Nanobody variants against a VOC domain-containing protein

The target was a VOC domain-containing protein from Actinomycetes, possibly a single domain of it: MACRISELVVDCADPELLAAFWSEVLGYRELGREDDGSIEIGPPGAGPGGPQPTLVLSPSSDPRAGKLRLHIDVSATDRDQDAELERLLALGARPVDVGQSGAESWHVLADPEGNEFCLLRARVRPL

The starting nanobody, numbered sequentially rather than by an antibody scheme, was: QVQLQESGGGLVQPGGSLRLSCAASGTGSDLPIMGWYRQAPGKERELVASIFKVGSTNYAESVEGRFTISRDNVKNTLYLQMNSLKPEDTAMYYCRDLISNSWGQGTQVTVSS

Modelled complex:
């Protein structure tokens, strides 16, 4: 017996910006909106219990303190890591320094609101 | 800092067309994502369309099929082609660089007989 992760909720200042960014990163599409300005994105044709969790960009005025306690790691599906890094930077990601030496196999990045995430070296299959 | 200047607004009859332009100038980000927003009197500002420098686009449901966002990355100019205009499209239209949160001054679009 176990639960499944249905969605990840990200508090943000600008749900439209982050929904656009993460949709391009993940190949996700808008699934719906709420009256509070939240935007849910997910794989095309996704329903509850799909192969990957959806992402909910939820508006919040609360400032973030410190490094994220949870972050998203992504893997390229159709190109090597260097080419995927170039794509993510062109979408508005930025490199960040969280104390890494630079010899690691992953890249630490931030989304347009400064949320840390990693681009891993290994390529995986597309959904 | 990025400076944004809209143009192309005006008065048009229902069913008509307008093309908005937004010239981006100054030093700043690479403009990875830009958008058009609109605000009608007494209403909240809403996204109309957005476009990545790499070409991907997104549209509000209310304008999909009628409006087309595009950009010229050489001239750093953002466009909005508005066809089949309706009275409910009447609003002040704003250009935005979503990364820097820079806004233009706006251009008025009025659709009435």
């Amino acid at each position: 017996m176990a639960c499944r992760i249905s969605e990840l909720v990200v508090d943000c200042a600008d749900p439209e910006l982050l929904a656009a960014f993460w949709s391009e990163v993940l190949g996700y599409r808008e699934l719906g909106r709420e009256d509070d300005g939240s935007i849910e994105i997910g794989p095309p044709g996704a329903g509850p219990g799909g192969p990957q969790p959806t992402l909910v960009l939820s508006p919040s005025s609360d400032p973030r303190a410190g490094k994220l306690r949870l972050h998203i790691d992504v893997s390229a599906t159709d190109r090597d890591q260097d080419a995927e890094l170039e794509r993510l930077l062109a979408l508005g990601a930025r490199p960040v320094d969280v104390g890494q030496s630079g010899a690691e196999s992953w890249h630490v990045l931030a989304d347009p609101e400064g949320n840390e995430f990693c681009l891993l070296r290994a390529r995986v299959r597309p959904l | 800092q990025v400076q944004l200047q809209e143009s192309g607004g005006g008065l048009v009859q229902p069913g008509g067309s307008l093309r908005l332009s937004c010239a981006a100038s100054g030093t700043g980000s690479d403009l990875p994502i830009m958008g058009w927003y609109r605000q009608a009197p007494g209403k909240e500002r809403e996204l109309v369309a957005s476009i990545f420098k790499v070409g991907s686009t997104n549209y509000a449901e209310s304008v999909e099929g009628r409006f087309t966002i595009s950009r010229d990355n050489v001239k750093n100019t953002l466009y909005l082609q508005m066809n089949s205009l309706k009275p409910e499209d009447t609003a002040m239209y704003y250009c935005r660089d979503l990364i820097s949160n820079s806004w233009g001054q706006g251009t008025q679009v009025t659709v009435s007989s």

All structures and outcomes below came from computational prediction of the binding interface, not from measurement.

Trial 1. In the F52E variant, predicted binding was weaker than in the starting design. The binder's Phe52, in CDR2, had rested against Ala20, Glu24 and Leu91 of the target, whereas the variant could not be placed with confidence. Glutamate probably suited this site poorly because it put a charge on a partly nonpolar surface, beside the like-charged Glu24. The starting design remained the working design.

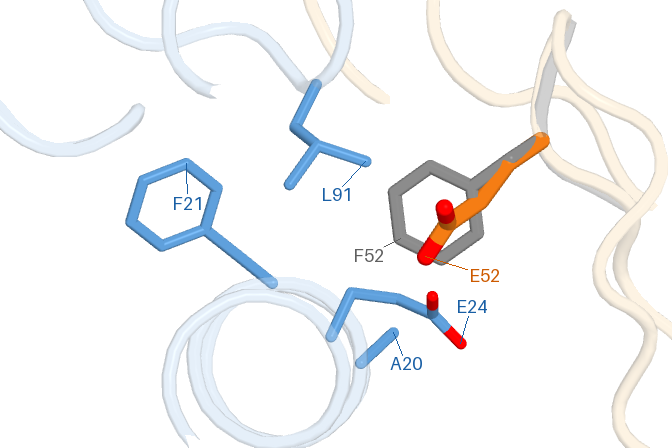
F52E laid onto the earlier design's pose near target Ala20, Phe21, Glu24 and Leu91, with the old side chain gray, the new one orange and target residues blue. Dashes in these pictures mark polar contacts in a single prediction; the description keeps to bonds found in a majority of the models.

Trial 2. Following I33Y and F52W, the binder was predicted to bind more weakly. Its Ile33, in CDR1, had only grazed the target's Leu17 and Ala20, close to where Phe52 lay. No reliable pose emerged with the larger rings. They may have crowded this shared surface, but their effects could not be separated, and neither edit was kept.

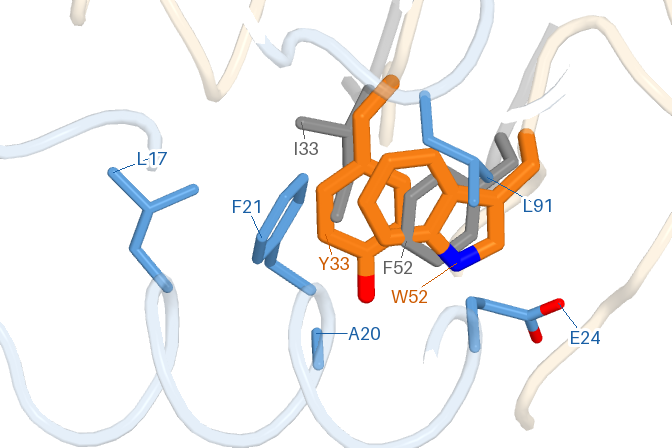
I33Y and F52W with target Leu17, Ala20, Phe21, Glu24 and Leu91.

Trial 3. With F52L and R96W, the modelled association seemed to deteriorate. The pair removed both the aromatic ring at position 52 and the positive charge with which Arg96, in CDR3, had formed a salt bridge to the target's Asp14. The variant's position on the target was uncertain. Either loss might have been responsible, and both edits were dropped.

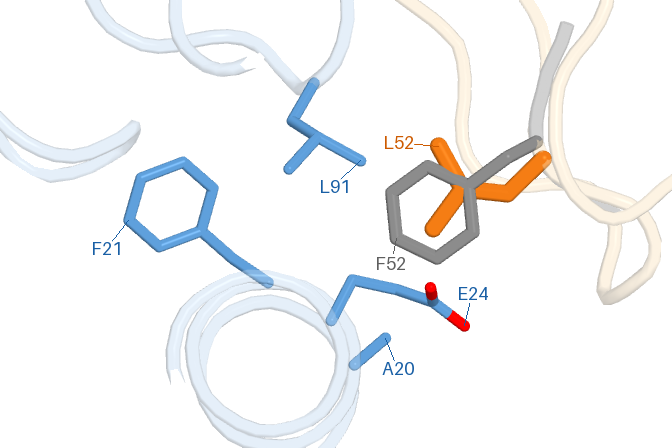
F52L with target Ala20, Phe21, Glu24 and Leu91.

Trial 4. In the computational screen, S56T was predicted to weaken binding. The binder's Ser56, in CDR2, had hydrogen-bonded to the target's Glu24. Threonine retains a hydroxyl, yet the model found no dependable arrangement for this variant. The added methyl group may have hindered the geometry of the hydrogen bond or of the loop. Serine was retained.

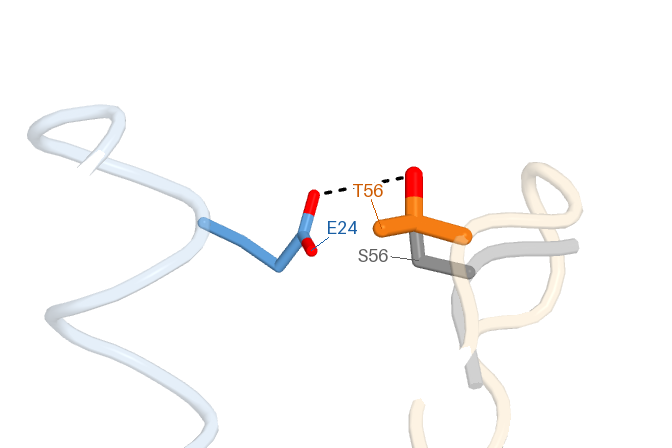
S56T with target Glu24.

Trial 5. Predicted binding under N58R was greatly improved. The binder's Asn58, in CDR2, had made no consistent contact, whereas Arg58 lay against the target's Ala20 and formed a salt bridge with Glu30, on a strand. Its reach and positive charge apparently outweighed the proximity of the target's like-charged Arg33. Elsewhere, the binder's Asp30 gained a salt bridge to the target's Arg94, while framework Tyr37 lost its hydrogen bond to the target's Glu16. This variant became the working design.

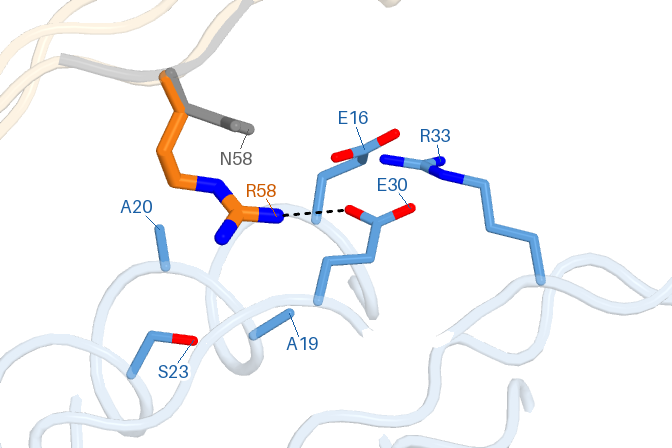
N58R with target Glu16, Ala19, Ala20, Ser23, Glu30 and Arg33.

Trial 6. With L98F installed, the nanobody was expected to be about equivalent to the working design. Leu98, in CDR3, had packed against the target's Leu17, and Phe98 touched both Leu17 and Glu16. The binder's Tyr37 again met and hydrogen-bonded to Glu16, while its Arg58 shifted from the target's Ala20 toward Glu24. The site seemed to accept either large hydrophobic residue, but the added contacts brought no clear benefit, and the edit was not adopted.

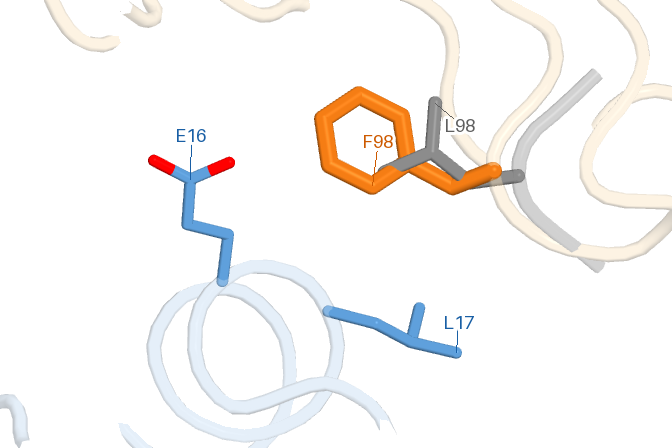
L98F with target Glu16 and Leu17.

Trial 7. In the P32I variant, the interaction was computed to be stronger than in the working design. Pro32, in CDR1, had lain against the target's Gly92. Ile32 kept that contact and also reached Leu91 at the neighbouring helix end, so broader hydrophobic packing was a plausible source of the gain. The binder's Tyr37 recovered its packing and hydrogen bond with Glu16, although its Asp30 parted from the target's Arg94 and its Ile99 from Pro112. P32I was carried forward with N58R.

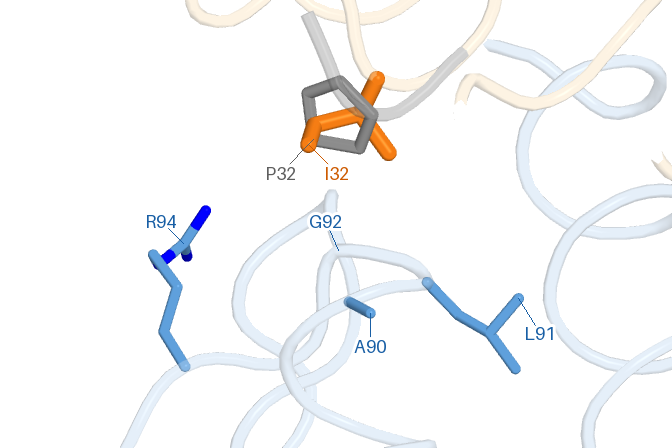
P32I with target Ala90, Leu91, Gly92 and Arg94.

Trial 8. Following the reversion R58N, the binder was modelled as binding more weakly. In the current working design, Arg58 packed against the target's Glu24 and formed its salt bridge there, rather than with Glu30. The shorter, neutral asparagine held no lasting contact. The arginine thus appeared useful with either acidic partner, and it stayed.

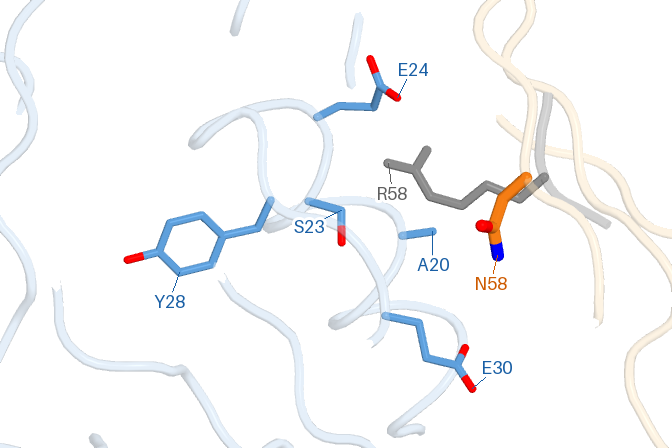
R58N with target Ala20, Ser23, Glu24, Tyr28 and Glu30.

Trial 9. With F52L and S56D, the predicted association seemed to deteriorate sharply. The binder's Phe52 had covered Ala20, Glu24 and Leu91 of the target, and its Ser56 had both touched and hydrogen-bonded to Glu24. No trustworthy complex was obtained for the variant. Aspartate could have repelled Glu24, and leucine could have covered the surface less fully, but the trial did not distinguish these possibilities. Both edits were discarded.

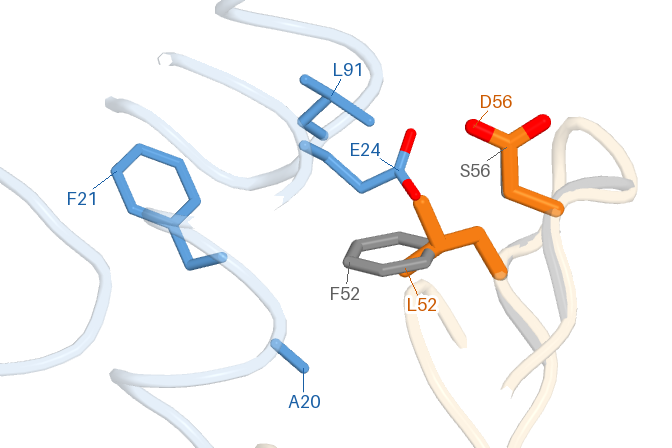
F52L and S56D laid onto the earlier design's pose near target Ala20, Phe21, Glu24 and Leu91.

Trial 10. The edit L98V was predicted to weaken binding greatly. The binder's Leu98 had rested on the target's Leu17, and with valine the pose became unreliable. Since phenylalanine had been tolerated here, nonpolar character alone appeared insufficient, and the shorter valine probably lacked the reach to pack well. The working design was unchanged.

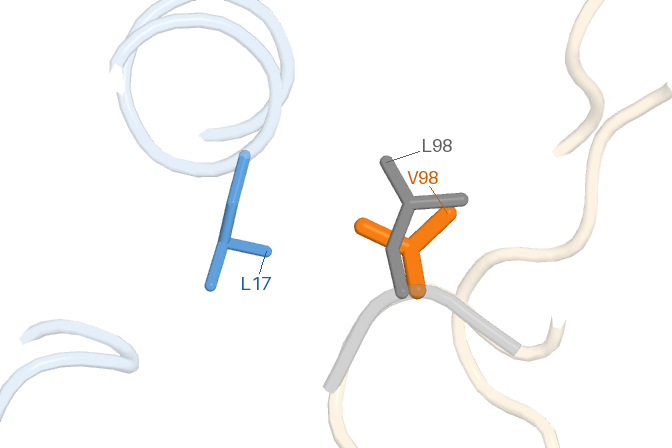
L98V with target Leu17.

Trial 11. Modelled binding under F52L and R58L was severely impaired. Together, the edits removed the ring that lay across the target's Ala20, Glu24 and Leu91 and the arginine that paired with Glu24. The variant could not be positioned with any certainty. Losing the arginine had already been unfavorable in trial 8, so the decline could not be assigned to F52L. Neither edit was retained.

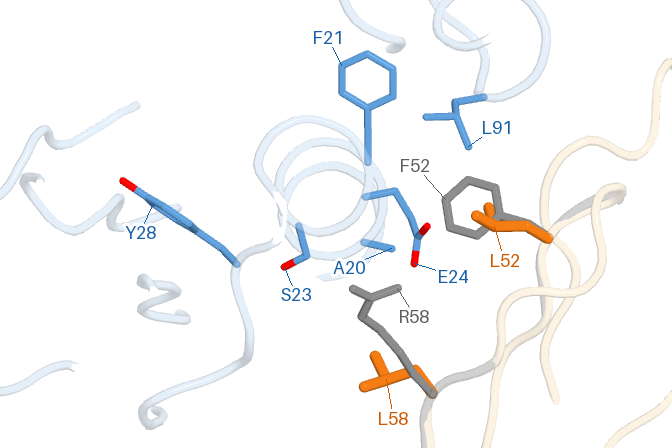
F52L and R58L laid onto the earlier design's pose near target Ala20, Phe21, Ser23, Glu24, Tyr28 and Leu91.

Trial 12. With I33F installed, the nanobody was predicted to be an inferior binder. Phe33 packed against the target's Leu17 and Ala20, which Ile33 had merely brushed, and the binder's Ile99 regained contact with Pro112. Its Tyr37, however, lost both packing and hydrogen bonding with the target's Glu16. These mixed changes did not clearly explain the decline, and the edit was not taken up.

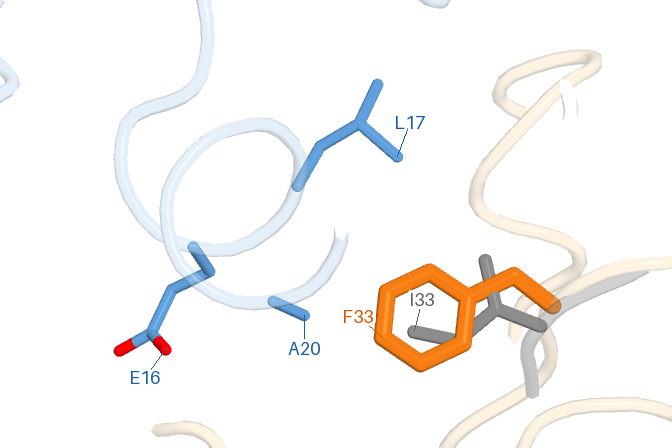
I33F with target Glu16, Leu17 and Ala20.

Trial 13. In the variant combining I33F and L98F, predicted binding was stronger than in the working design. Phe33 again turned a marginal contact into packing on the target's Leu17 and Ala20. Phe98 took over the contact of Leu98 with Leu17, and the binder's Ile99 now joined them there. Tyr37 lost its hold on Glu16 as in trial 12, so that loss did not preclude a gain. I33F alone had been unfavorable and L98F alone neutral in an earlier background, which suggested that the rings cooperated in a hydrophobic cluster around Leu17. Both edits entered the working design.

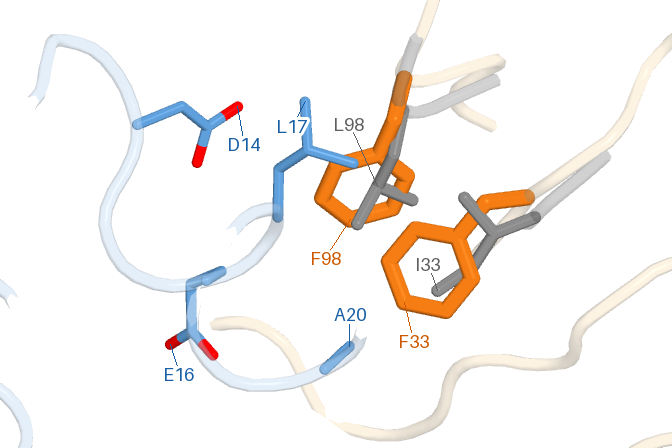
I33F and L98F with target Asp14, Glu16, Leu17 and Ala20.

Trial 14. Following V54W, the binder was expected to bind far more weakly. Its Val54, in CDR2, had sat at the fringe of the target's Ala90 and Leu91, and the tryptophan variant had no well-defined placement. The light contact apparently did not signal room for a bulky ring, which may have clashed with the target or disturbed the loop bearing Phe52. Valine was kept.

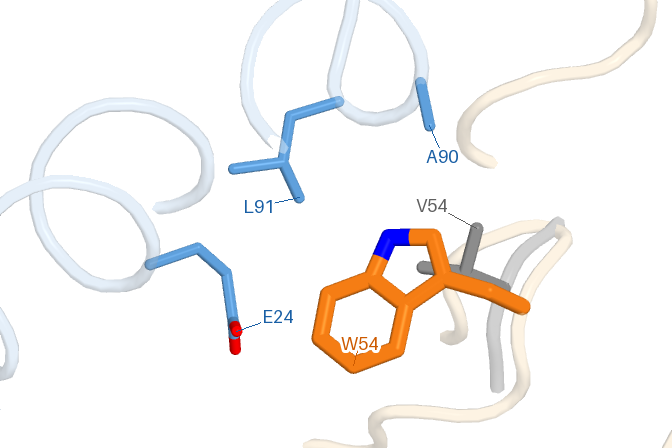
V54W with target Glu24, Ala90 and Leu91.

Trial 15. With F52I, the computed association seemed to deteriorate markedly. The packing of the binder's Phe52 on the target's Ala20, Glu24 and Leu91 gave way to an uncertain pose. Because this single edit preserved hydrophobicity, it suggested that the size and flat shape of the phenyl ring mattered where it spanned the two target helices. The edit was rejected.

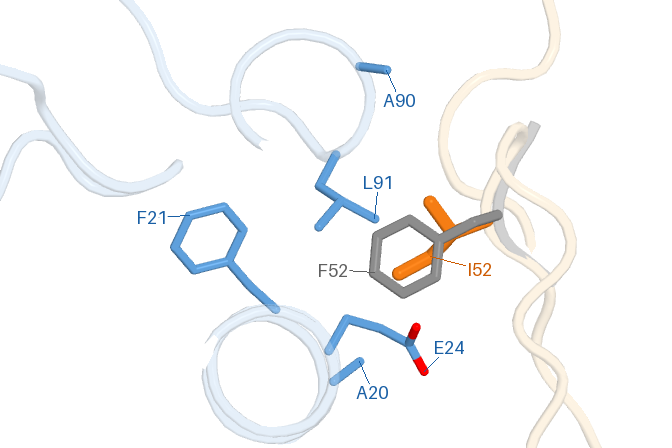
F52I laid onto the earlier design's pose near target Ala20, Phe21, Glu24, Ala90 and Leu91.

Trial 16. In the screen, R58L was predicted to weaken binding substantially. In the working design, the binder's Arg58 now lay against the target's Ala20, hydrogen-bonded to Ser23 and formed a salt bridge with Glu30, still close to Arg33. Leucine maintained no contact with the target. A nonpolar side chain seemingly could not stand in for the arginine's length and charged tip, and the edit was set aside.

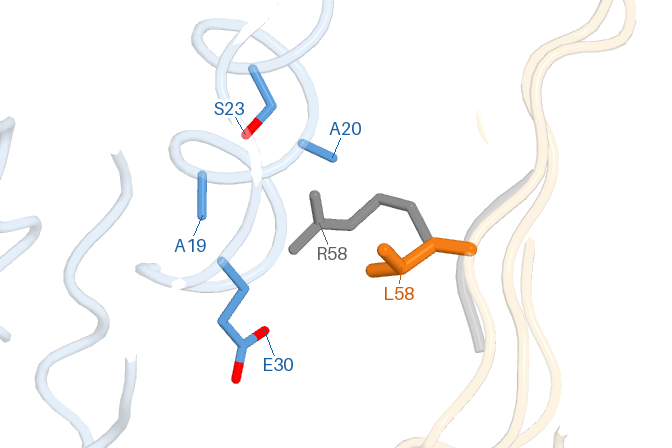
R58L with target Ala19, Ala20, Ser23 and Glu30.

Trial 17. Predicted binding under R58N, tried again in the newer background, was greatly impaired. Asn58 only skimmed the target's Glu30 and reproduced none of the arginine's interactions with Ala20, Ser23 or Glu30. The binder's Asp30 regained its salt bridge to the target's Arg94, but this did not compensate. Polarity without reach or charge appeared inadequate, and Arg58 remained.

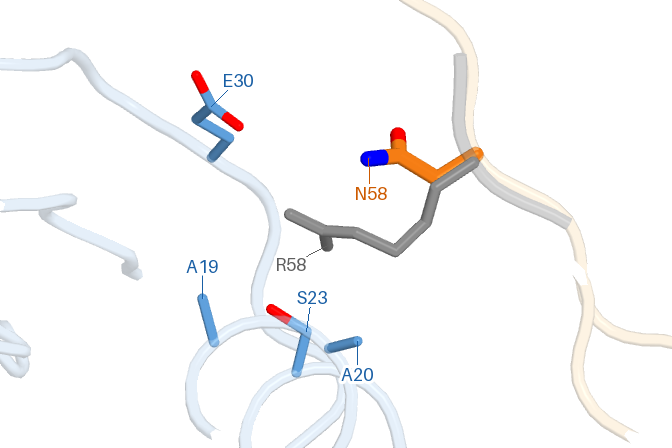
R58N with target Ala19, Ala20, Ser23 and Glu30.

Trial 18. With R58N and R96L installed, the nanobody was predicted to be a far inferior binder. The edits removed the binder's salt bridges to the target's Glu30 and Asp14, respectively, and no credible pose remained. R58N alone had already caused a large decline, so the cost of R96L could not be established. Neither edit was carried forward.

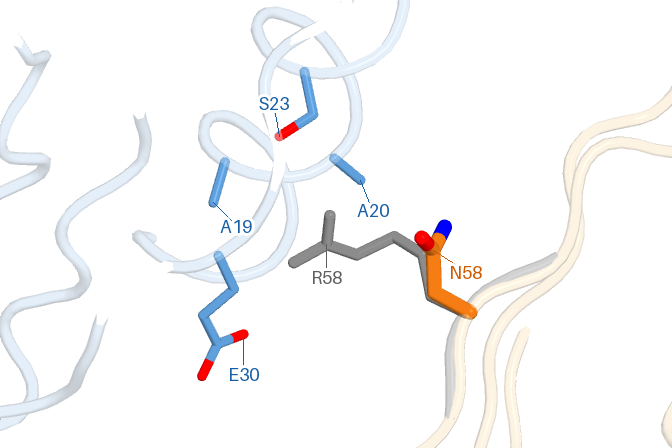
R58N laid onto the earlier design's pose near target Ala19, Ala20, Ser23 and Glu30.

The best design overall was that of trial 13, carrying P32I, I33F, N58R and L98F. It had a confidently modelled interface and was predicted to bind far more strongly than the starting nanobody.

Its sequence was: QVQLQESGGGLVQPGGSLRLSCAASGTGSDLIFMGWYRQAPGKERELVASIFKVGSTRYAESVEGRFTISRDNVKNTLYLQMNSLKPEDTAMYYCRDFISNSWGQGTQVTVSS

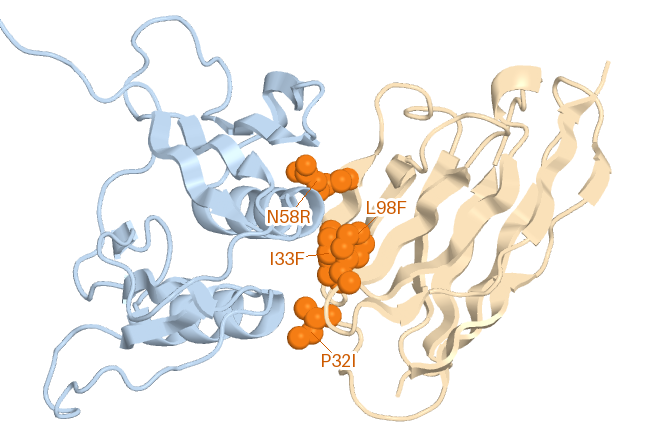
The whole final complex, with the target pale blue, the binder pale orange and the side chains that differ from the start as orange spheres.

For this target, the predictions favored a binder that covered the nonpolar surface around Leu17, Ala20 and Leu91 and offered complementary groups to the surrounding acidic residues. At binder position 52 they favored phenylalanine, lying across the target's Ala20, Glu24 and Leu91, and at position 32 an isoleucine reaching Leu91 and Gly92. Around Leu17 they favored phenylalanines at 33 and 98 as a pair, accompanied by Ile99, while the binder's framework Leu47 rested on Glu16.

Among polar positions, the clearest preference was for a long, positively charged side chain at 58, where arginine could reach the target's Glu30 or Glu24. The small serine at 56 supplied a hydrogen bond to Glu24. The binder's Arg96 paired with the target's Asp14 in the best design, although it was never edited alone.

The predictions disfavored glutamate or isoleucine at 52, threonine at 56, asparagine or leucine at 58, the short valine at 98, the bulky tryptophan at 54, and phenylalanine at 33 without its partner at 98. They gave little reason to preserve the binder's Tyr37 hydrogen bond or Asp30 salt bridge, both of which were absent from the best design.